The target is tail assembly protein E' from Escherichia phage P2.

Target sequence: MNKENVITLDNPVKRGEQVIEQVTLMKPSAGTLRGVSLAAVANSEVDALIKVLPRMTAPMLTEQEVAALELPDLVALAGKVVGFLVAELGAVTFPKNLSVDDLMADVAVIFHWPPSELYPMSLTELITWREKALRRSGNTNE

Starting minibinder sequence: FPGLPVEAITLREFLEALLTSFERLLPILERHRGSKRMRKAIVEARDTIRRLRRRIAEVEAEENQ

Here is the predicted structure of the unmutated complex.
Amino acid sequence: MNKENVITLDNPVKRGEQVIEQVTLMKPSAGTLRGVSLAAVANSEVDALIKVLPRMTAPMLTEQEVAALELPDLVALAGKVVGFLVAELGAVTFPKNLSVDDLMADVAVIFHWPPSELYPMSLTELITWREKALRRSGNTNE
Amino acid sequence: FPGLPVEAITLREFLEALLTSFERLLPILERHRGSKRMRKAIVEARDTIRRLRRRIAEVEAEENQ
């Protein structure tokens, strides 16, 4: 599966004398998705992609570089971003309402964890911890 | 960024947005099918669309109980 996350750009990104021909997409974490509408990312809205792609590409693309991508390259990267979300959510059962910021707040309030502990979590991990927290809060010995 | 709107959506609505995104991306990928990369991406997108449709149907069935 690791080779599937490498995208060869049809139009490489140039940084002076450096040329970026391939970009590896990394699985998004809660930190990757923080402050961005999940609906906007799911709809592949350009403004949302400009914000999330720098957080999940290696080598890191800047927002300006993402905004300058030719359409076929942007669409290929968008497909990978959305593909990660599909893979993560295709197997999970909950929550009914999806907002990364609300998920993080729920986990932080229930477990008294600082947000910095939550940023590295995948969406699946964050959802799983929230489900565990809700089960524990339903017990007198929470 | 406490001042930014945070929109909560249901799981079904989120999955439907993902499906819509792939359905819009697919014809763009197909217009660029001369590339081996794009032909591979087209196959993956079609498979993802099929899995999304199945998952949405499952979620809808659970909601209508």

All structures and binding effects described here come from computation, not from experiment.

## Step 1: E44Y and L52D

Together, E44Y and L52D are predicted to be very harmful. Both lie in the binder's second helix, where E44 forms a salt bridge with target K80 and L52 rests against target V86. The mutant has no reliably modelled pose. Losing a charge pair and placing a carboxylate beside a hydrophobic residue could each be costly, but their effects cannot be separated. The starting design remains the running best.

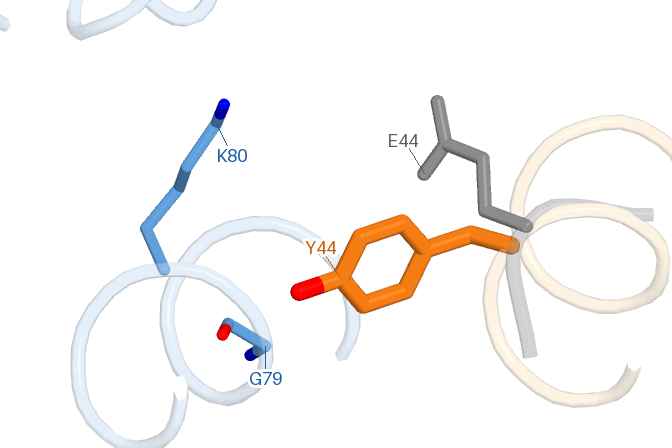
E44Y near target G79 and K80, with the old binder laid onto the new pose; the old side chain is gray, the new one orange and target residues blue. These views use one predicted model apiece and draw its polar contacts as dashes; the text follows the consensus of the predictions, so the two can differ.

## Step 2: F22L

F22L, in the first helix, gives a better predicted binder. Leucine keeps the contact that phenylalanine makes with target V82, and binder L15 now reaches target L89. The smaller, more flexible side chain may let the helix settle more comfortably onto this hydrophobic surface. This variant becomes the running best.

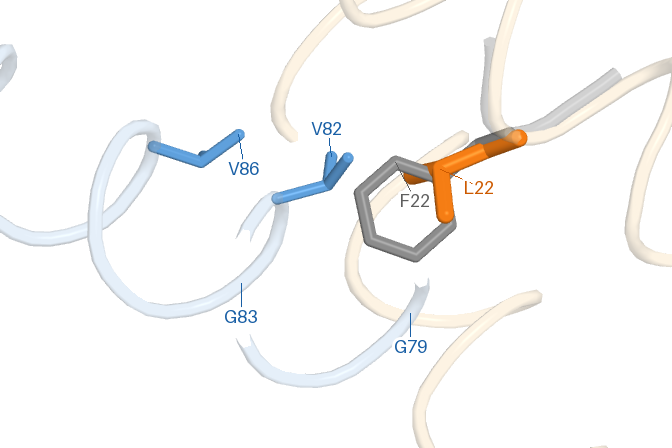
F22L beside target G79, V82, G83 and V86.

## Step 3: A17T

A17T is predicted to be harmful. Either residue at this first-helix position touches target A42, but with threonine, binder I9 in the N-terminal loop loses target L38 and A39. Threonine is larger and less suited to a helix than alanine, so it may disturb a close fit.

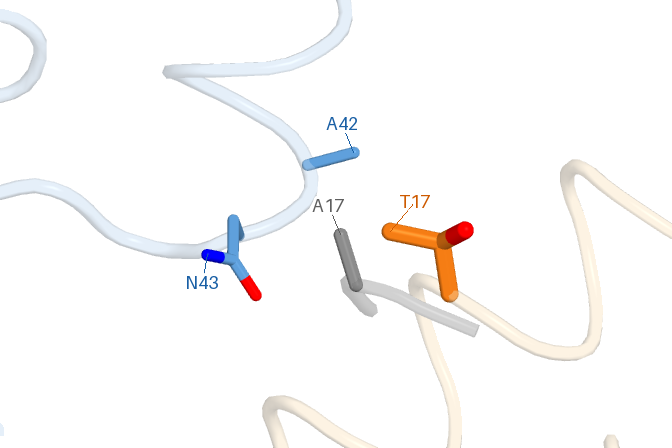
A17T beside target A42 and N43.

## Step 4: P5D and A17V

Combining P5D with A17V yields a poorer predicted binder. Loop position 5 has no stable target contact before or after. Binder V17 keeps target A42 and adds N43, yet binder I9 again loses target L38 and A39. The resemblance to A17T suggests crowding at position 17, although P5D may contribute.

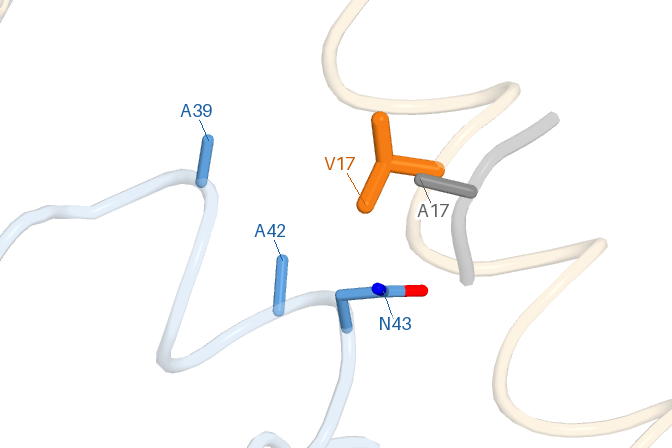
A17V beside target A39, A42 and N43.

## Step 5: P5N and H32D

The pair P5N and H32D is predicted to be harmful. In the binder's loop, N5 gains hydrogen bonds to target S99 and D102. Late in the first helix, however, H32 lies against target P72, which D32 hardly reaches, and binder L25 and I28 lose target A78 and V75, respectively. New polar contacts, which must compete with water, may not repay the lost packing.

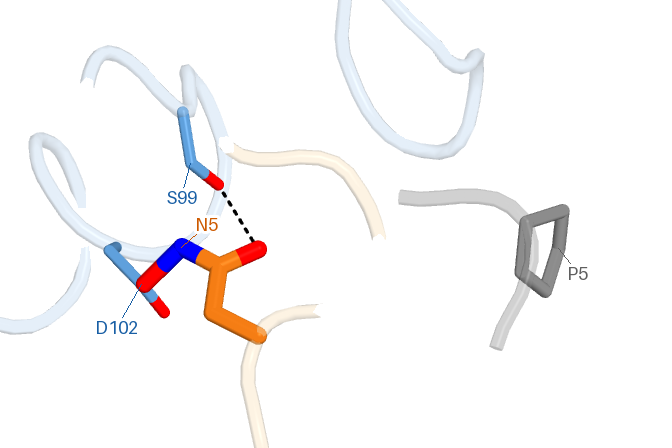
P5N near target S99 and D102, with the old binder laid onto the new pose.

## Step 6: I9V, L11A and S21G

With I9V, L11A and S21G, the design is a poorer predicted binder. Binder V9 keeps the backbone hydrogen bond to target L98 but loses isoleucine's contacts with target L38 and A39. In the first helix, A11 still touches target F94, while G21 gives up serine's hydrogen bonds to target A42 and S44. All three side chains shrink at once, so none can be blamed individually.

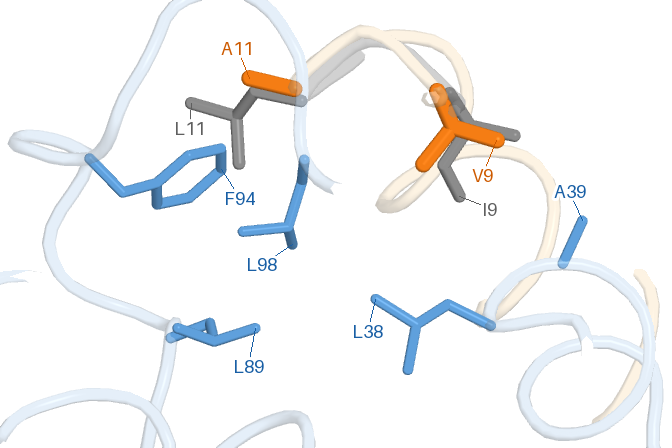
I9V and L11A among target L38, A39, L89, F94 and L98.

## Step 7: T10K, S21N and L25F

T10K, S21N and L25F are jointly predicted to be harmful. Loop position 10 only grazes the target in either form. In the first helix, N21 preserves serine's hydrogen bonds, and F25 adds target S44 and G79 to leucine's partners, V75 and A78. Meanwhile binder I9, F14 and L18 lose target L38, L89 and L85, respectively. Extra bulk on one part of the helix may loosen the packing elsewhere.

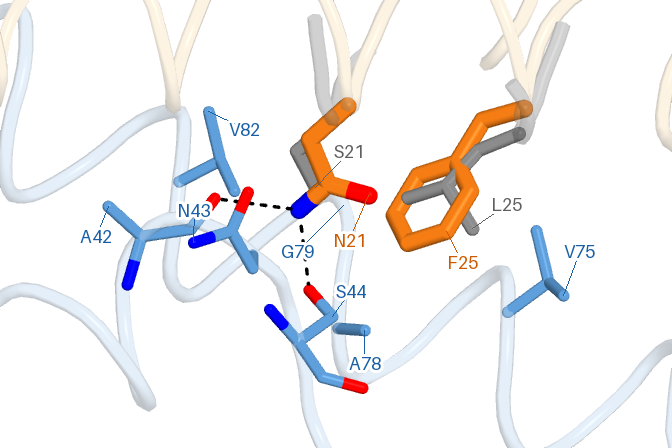
S21N and L25F among target A42, N43, S44, V75, A78, G79 and V82.

## Step 8: V6K and L11M

V6K with L11M makes a poorer predicted binder. In the loop, V6 contacts target G35, whereas K6 merely brushes target S37. Binder M11 keeps target F94 and adds L89. Farther away, binder R37 trades its salt bridges with target D10 and D73 for a different hydrogen-bonding pattern. These scattered changes point to no single cause.

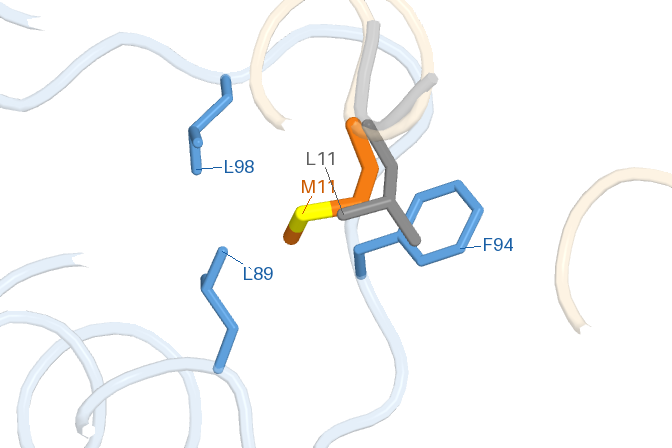
L11M beside target L89, F94 and L98.

## Step 9: A8V, L11Y and L22F

The combination of A8V, L11Y and L22F is predicted to be very harmful. In the running best, these positions touch target N97, F94 and V82, respectively; the mutant cannot be placed on the target with confidence. L22F reverses the helpful mutation of step 2 and probably explains part of the loss, but the shares of the other two are unknown.

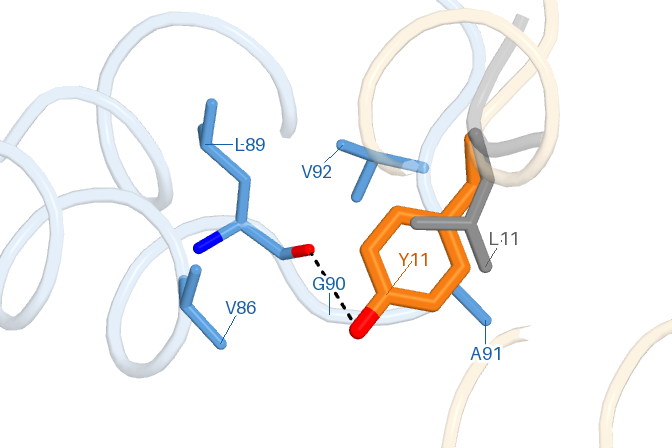
L11Y near target V86, L89, G90, A91 and V92, with the old binder laid onto the new pose.

## Step 10: L18Y and I28M

L18Y and I28M produce a far poorer predicted binder. Both alter the first helix, where L18 nestles among target A42, V82, L85 and V86, and I28 meets target L71 and V75. No dependable pose emerges for the mutant. Tyrosine's ring and hydroxyl plausibly fit badly in the nonpolar site around position 18, though I28M is not ruled out.

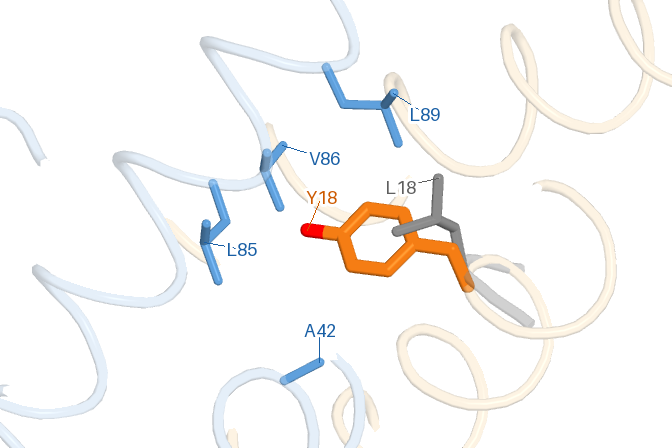
L18Y near target A42, L85, V86 and L89, with the old binder laid onto the new pose.

## Step 11: P5D and L11D

Introducing P5D and L11D is predicted to be very harmful. Binder P5 has no lasting partner, whereas L11 lies against target F94. The mutant's pose is too uncertain to interpret, but a charged aspartate is chemically a poor replacement for leucine beside an aromatic ring.

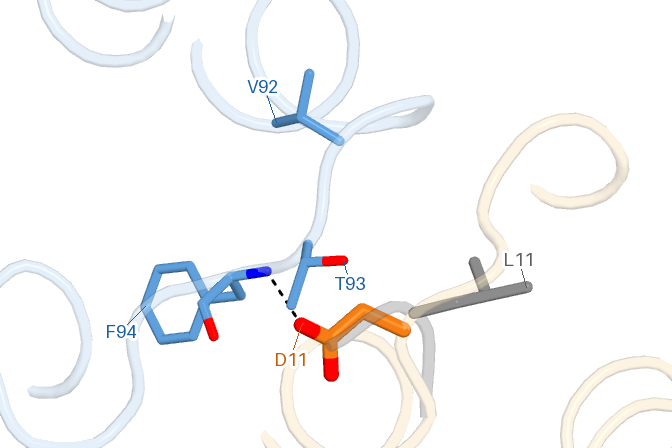
L11D near target V92, T93 and F94, with the old binder laid onto the new pose.

## Step 12: P5D

On its own, P5D gives a slightly poorer predicted binder. Neither residue engages the target steadily, but nearby binder A8 and I9 lose target N97 and L38, respectively, perhaps because proline helps shape the loop. So small a penalty suggests that L11D accounts for most of the loss in step 11.

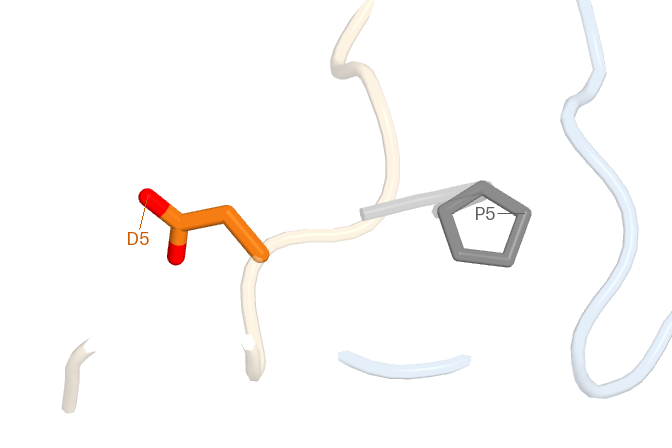
P5D, with the old binder laid onto the new pose and no target residue close enough to draw.

## Step 13: A17Q

A17Q is predicted to be harmful. Glutamine retains target A42 and reaches A39, but binder I9 loses target L38. Unlike threonine and valine, glutamine suits helices well, so size is the likelier common problem: every variant with a larger residue at position 17 fares worse.

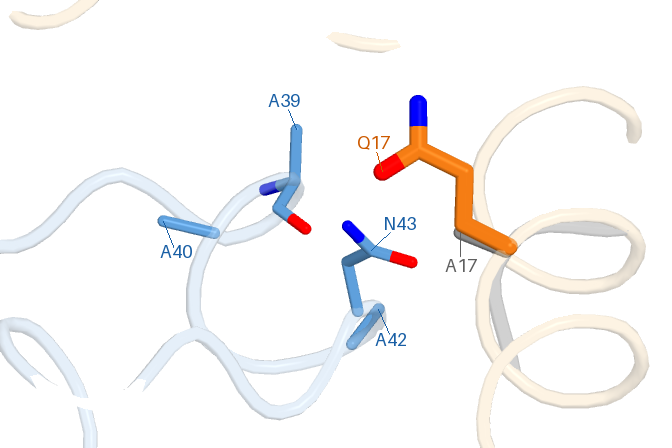
A17Q beside target A39, A40, A42 and N43.

## Step 14: L11W and T48L

L11W and T48L together are predicted to be harmless, but bring no clear gain. Binder W11 extends beyond target F94 to L89, V92 and L98, while L48 in the second helix keeps target V86 and adds G83. Contacts lost by binder A8, I9 and L15 may offset these additions. Position 11 can apparently hold a large hydrophobic group, at least alongside T48L. Neither mutation is kept.

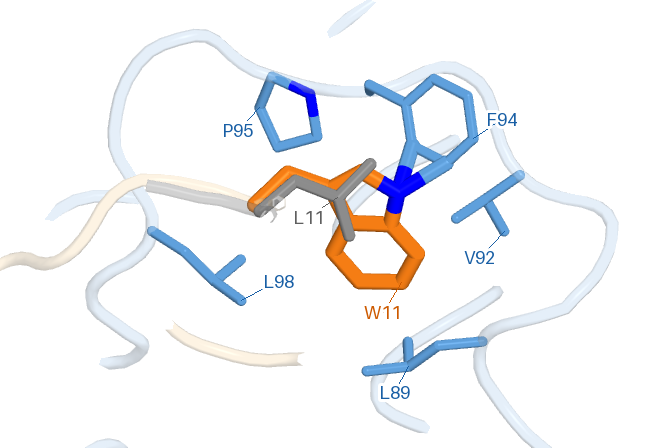
L11W among target L89, V92, F94, P95 and L98.

## Step 15: I9V, L29M and K40R

As a set, I9V, L29M and K40R are predicted to be helpful. Binder V9 retains its contact with target L38 and its backbone hydrogen bond to L98, and now leans on target L98 in place of A39. In the first helix, M29 meets target V75 just as leucine does. In the second, K40 skims target E4, R40 has no stable partner, and binder R37 gains target A76. These modest changes do not reveal which mutation matters. All three enter the running best.

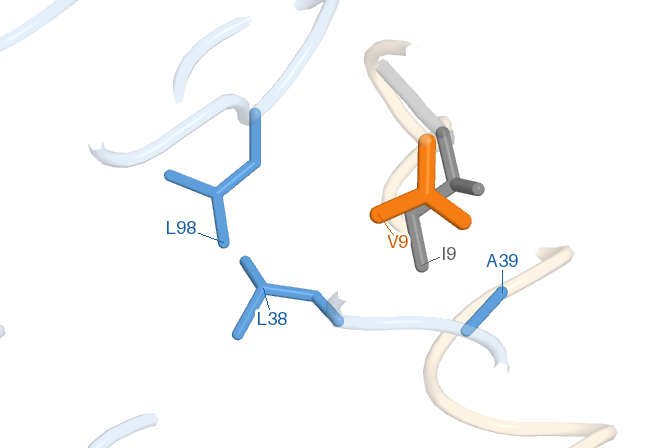
I9V beside target L38, A39 and L98.

## Step 16: T20S

T20S leaves predicted binding about the same. Threonine at this first-helix position has no consistent target contact, and serine only brushes target N43. The site seems peripheral enough that losing a methyl group matters little. The running best keeps T20.

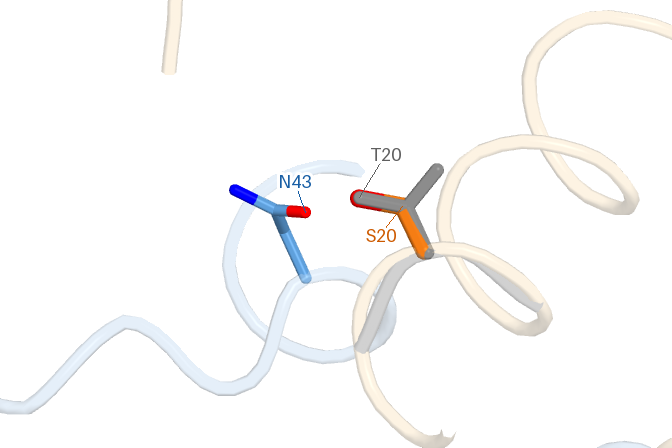
T20S beside target N43.

## Step 17: S21G and R37M

Pairing S21G with R37M gives a better predicted binder. Binder G21 loses serine's hydrogen bond to target S44, which binder L25 now contacts. In the second helix, R37 forms salt bridges with target D10 and D73 and a hydrogen bond to the backbone of target T8. M37 gives these up and lies against target I7, D10 and A76. Binder S35 now hydrogen-bonds to target D10, and binder R40 to the backbone of target K3.

Salt bridges at a surface often contribute little, because both charges are already well solvated. Methionine may offer more through nonpolar packing while its neighbors take over the polar contacts, although neither mutation is tested alone. Both join the running best.

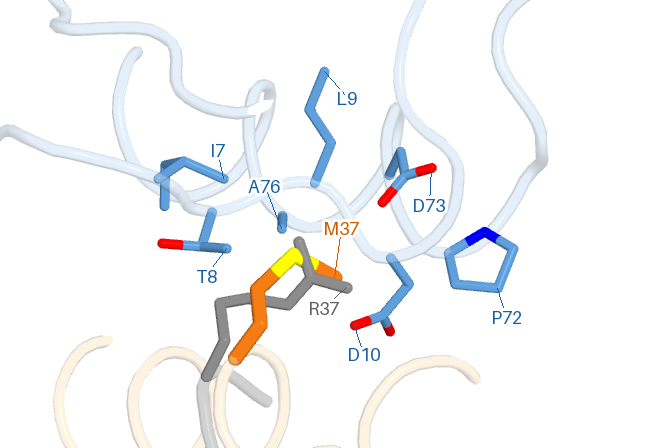
R37M among target I7, T8, L9, D10, P72, D73 and A76.

## Step 18: T20S

On this new background, T20S is again predicted to be harmless, with no clear benefit. Serine forms a hydrogen bond to target N43, which threonine scarcely reaches, but binder V9, F14 and L15 lose some packing. A hydrogen bond at the rim may be worth little more than the bond to water it replaces. The mutation is not kept.

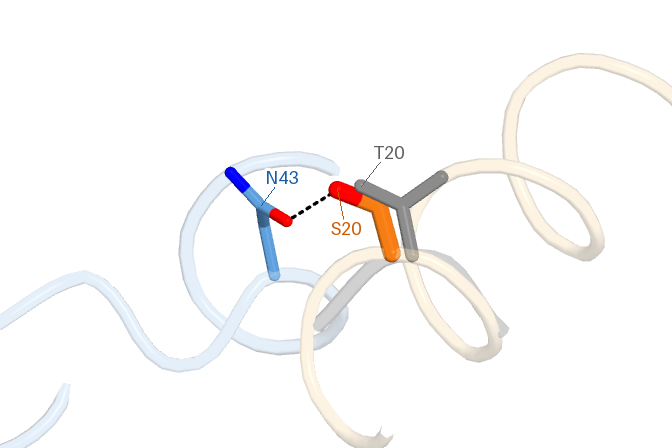
T20S next to target N43.

## Step 19: P2Q

P2Q gives an about equally good predicted binder. Near the binder's N-terminus, glutamine rests against target R34, where proline makes only marginal contact. Elsewhere binder L11 and R55 gain contacts while V9 and F14 lose some, and these changes may cancel. The running best is unchanged.

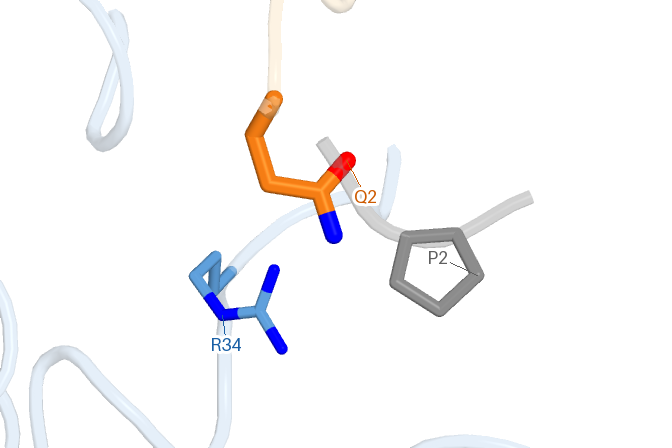
P2Q near target R34, with the old binder laid onto the new pose.

## The final design

The best design overall is that of step 17. It carries I9V, S21G, F22L, L29M, R37M and K40R, has a confidently modelled interface, and is a far better predicted binder than the start.

Final sequence: FPGLPVEAVTLREFLEALLTGLERLLPIMERHRGSKMMRRAIVEARDTIRRLRRRIAEVEAEENQ

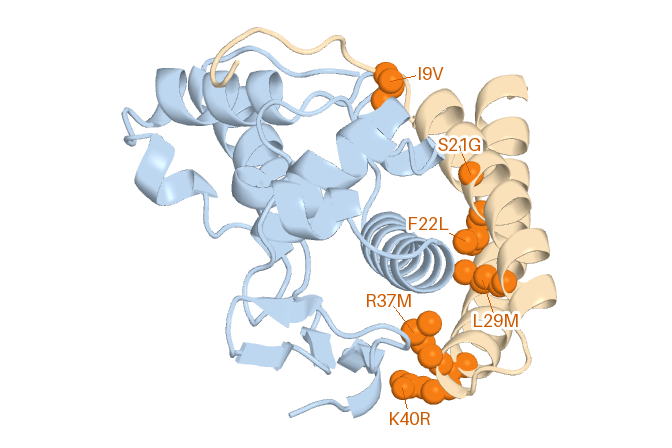
The final complex, with the target in pale blue, the binder in pale orange and the side chains that differ from the start as orange spheres.

## What this target wants

The predictions favor a long hydrophobic face on the binder's first helix. Binder L11, F14, L15, L18 and L22 cover target L38, A42, V82, L85, L89, F94 and L98, while binder L25, I28, M29 and H32 continue across target L71, P72, V75 and A78. Single mutations give the clearest preferences: leucine over phenylalanine at position 22, and a small alanine at 17.

On one side of this helix, the favored loop has a compact hydrophobic residue at position 9, with a backbone hydrogen bond to target L98. On the other, the second helix sets M37 against target I7 and A76, E44 against target K80, and T48 and L52 against target V86. Support for binder V9, G21, M29, M37 and R40 comes only from combinations, and positions 2 and 20 tolerate the polar replacements tried.

The predictions argue against enlarging binder position 17 or putting a negative charge at 11. Less directly, they warn against tyrosine at 11 or 18, aspartate at 32 or 52, and removing the salt bridge at 44. Added bulk or an extra hydrogen bond is no assurance of better predicted binding, particularly when existing hydrophobic packing is lost in exchange.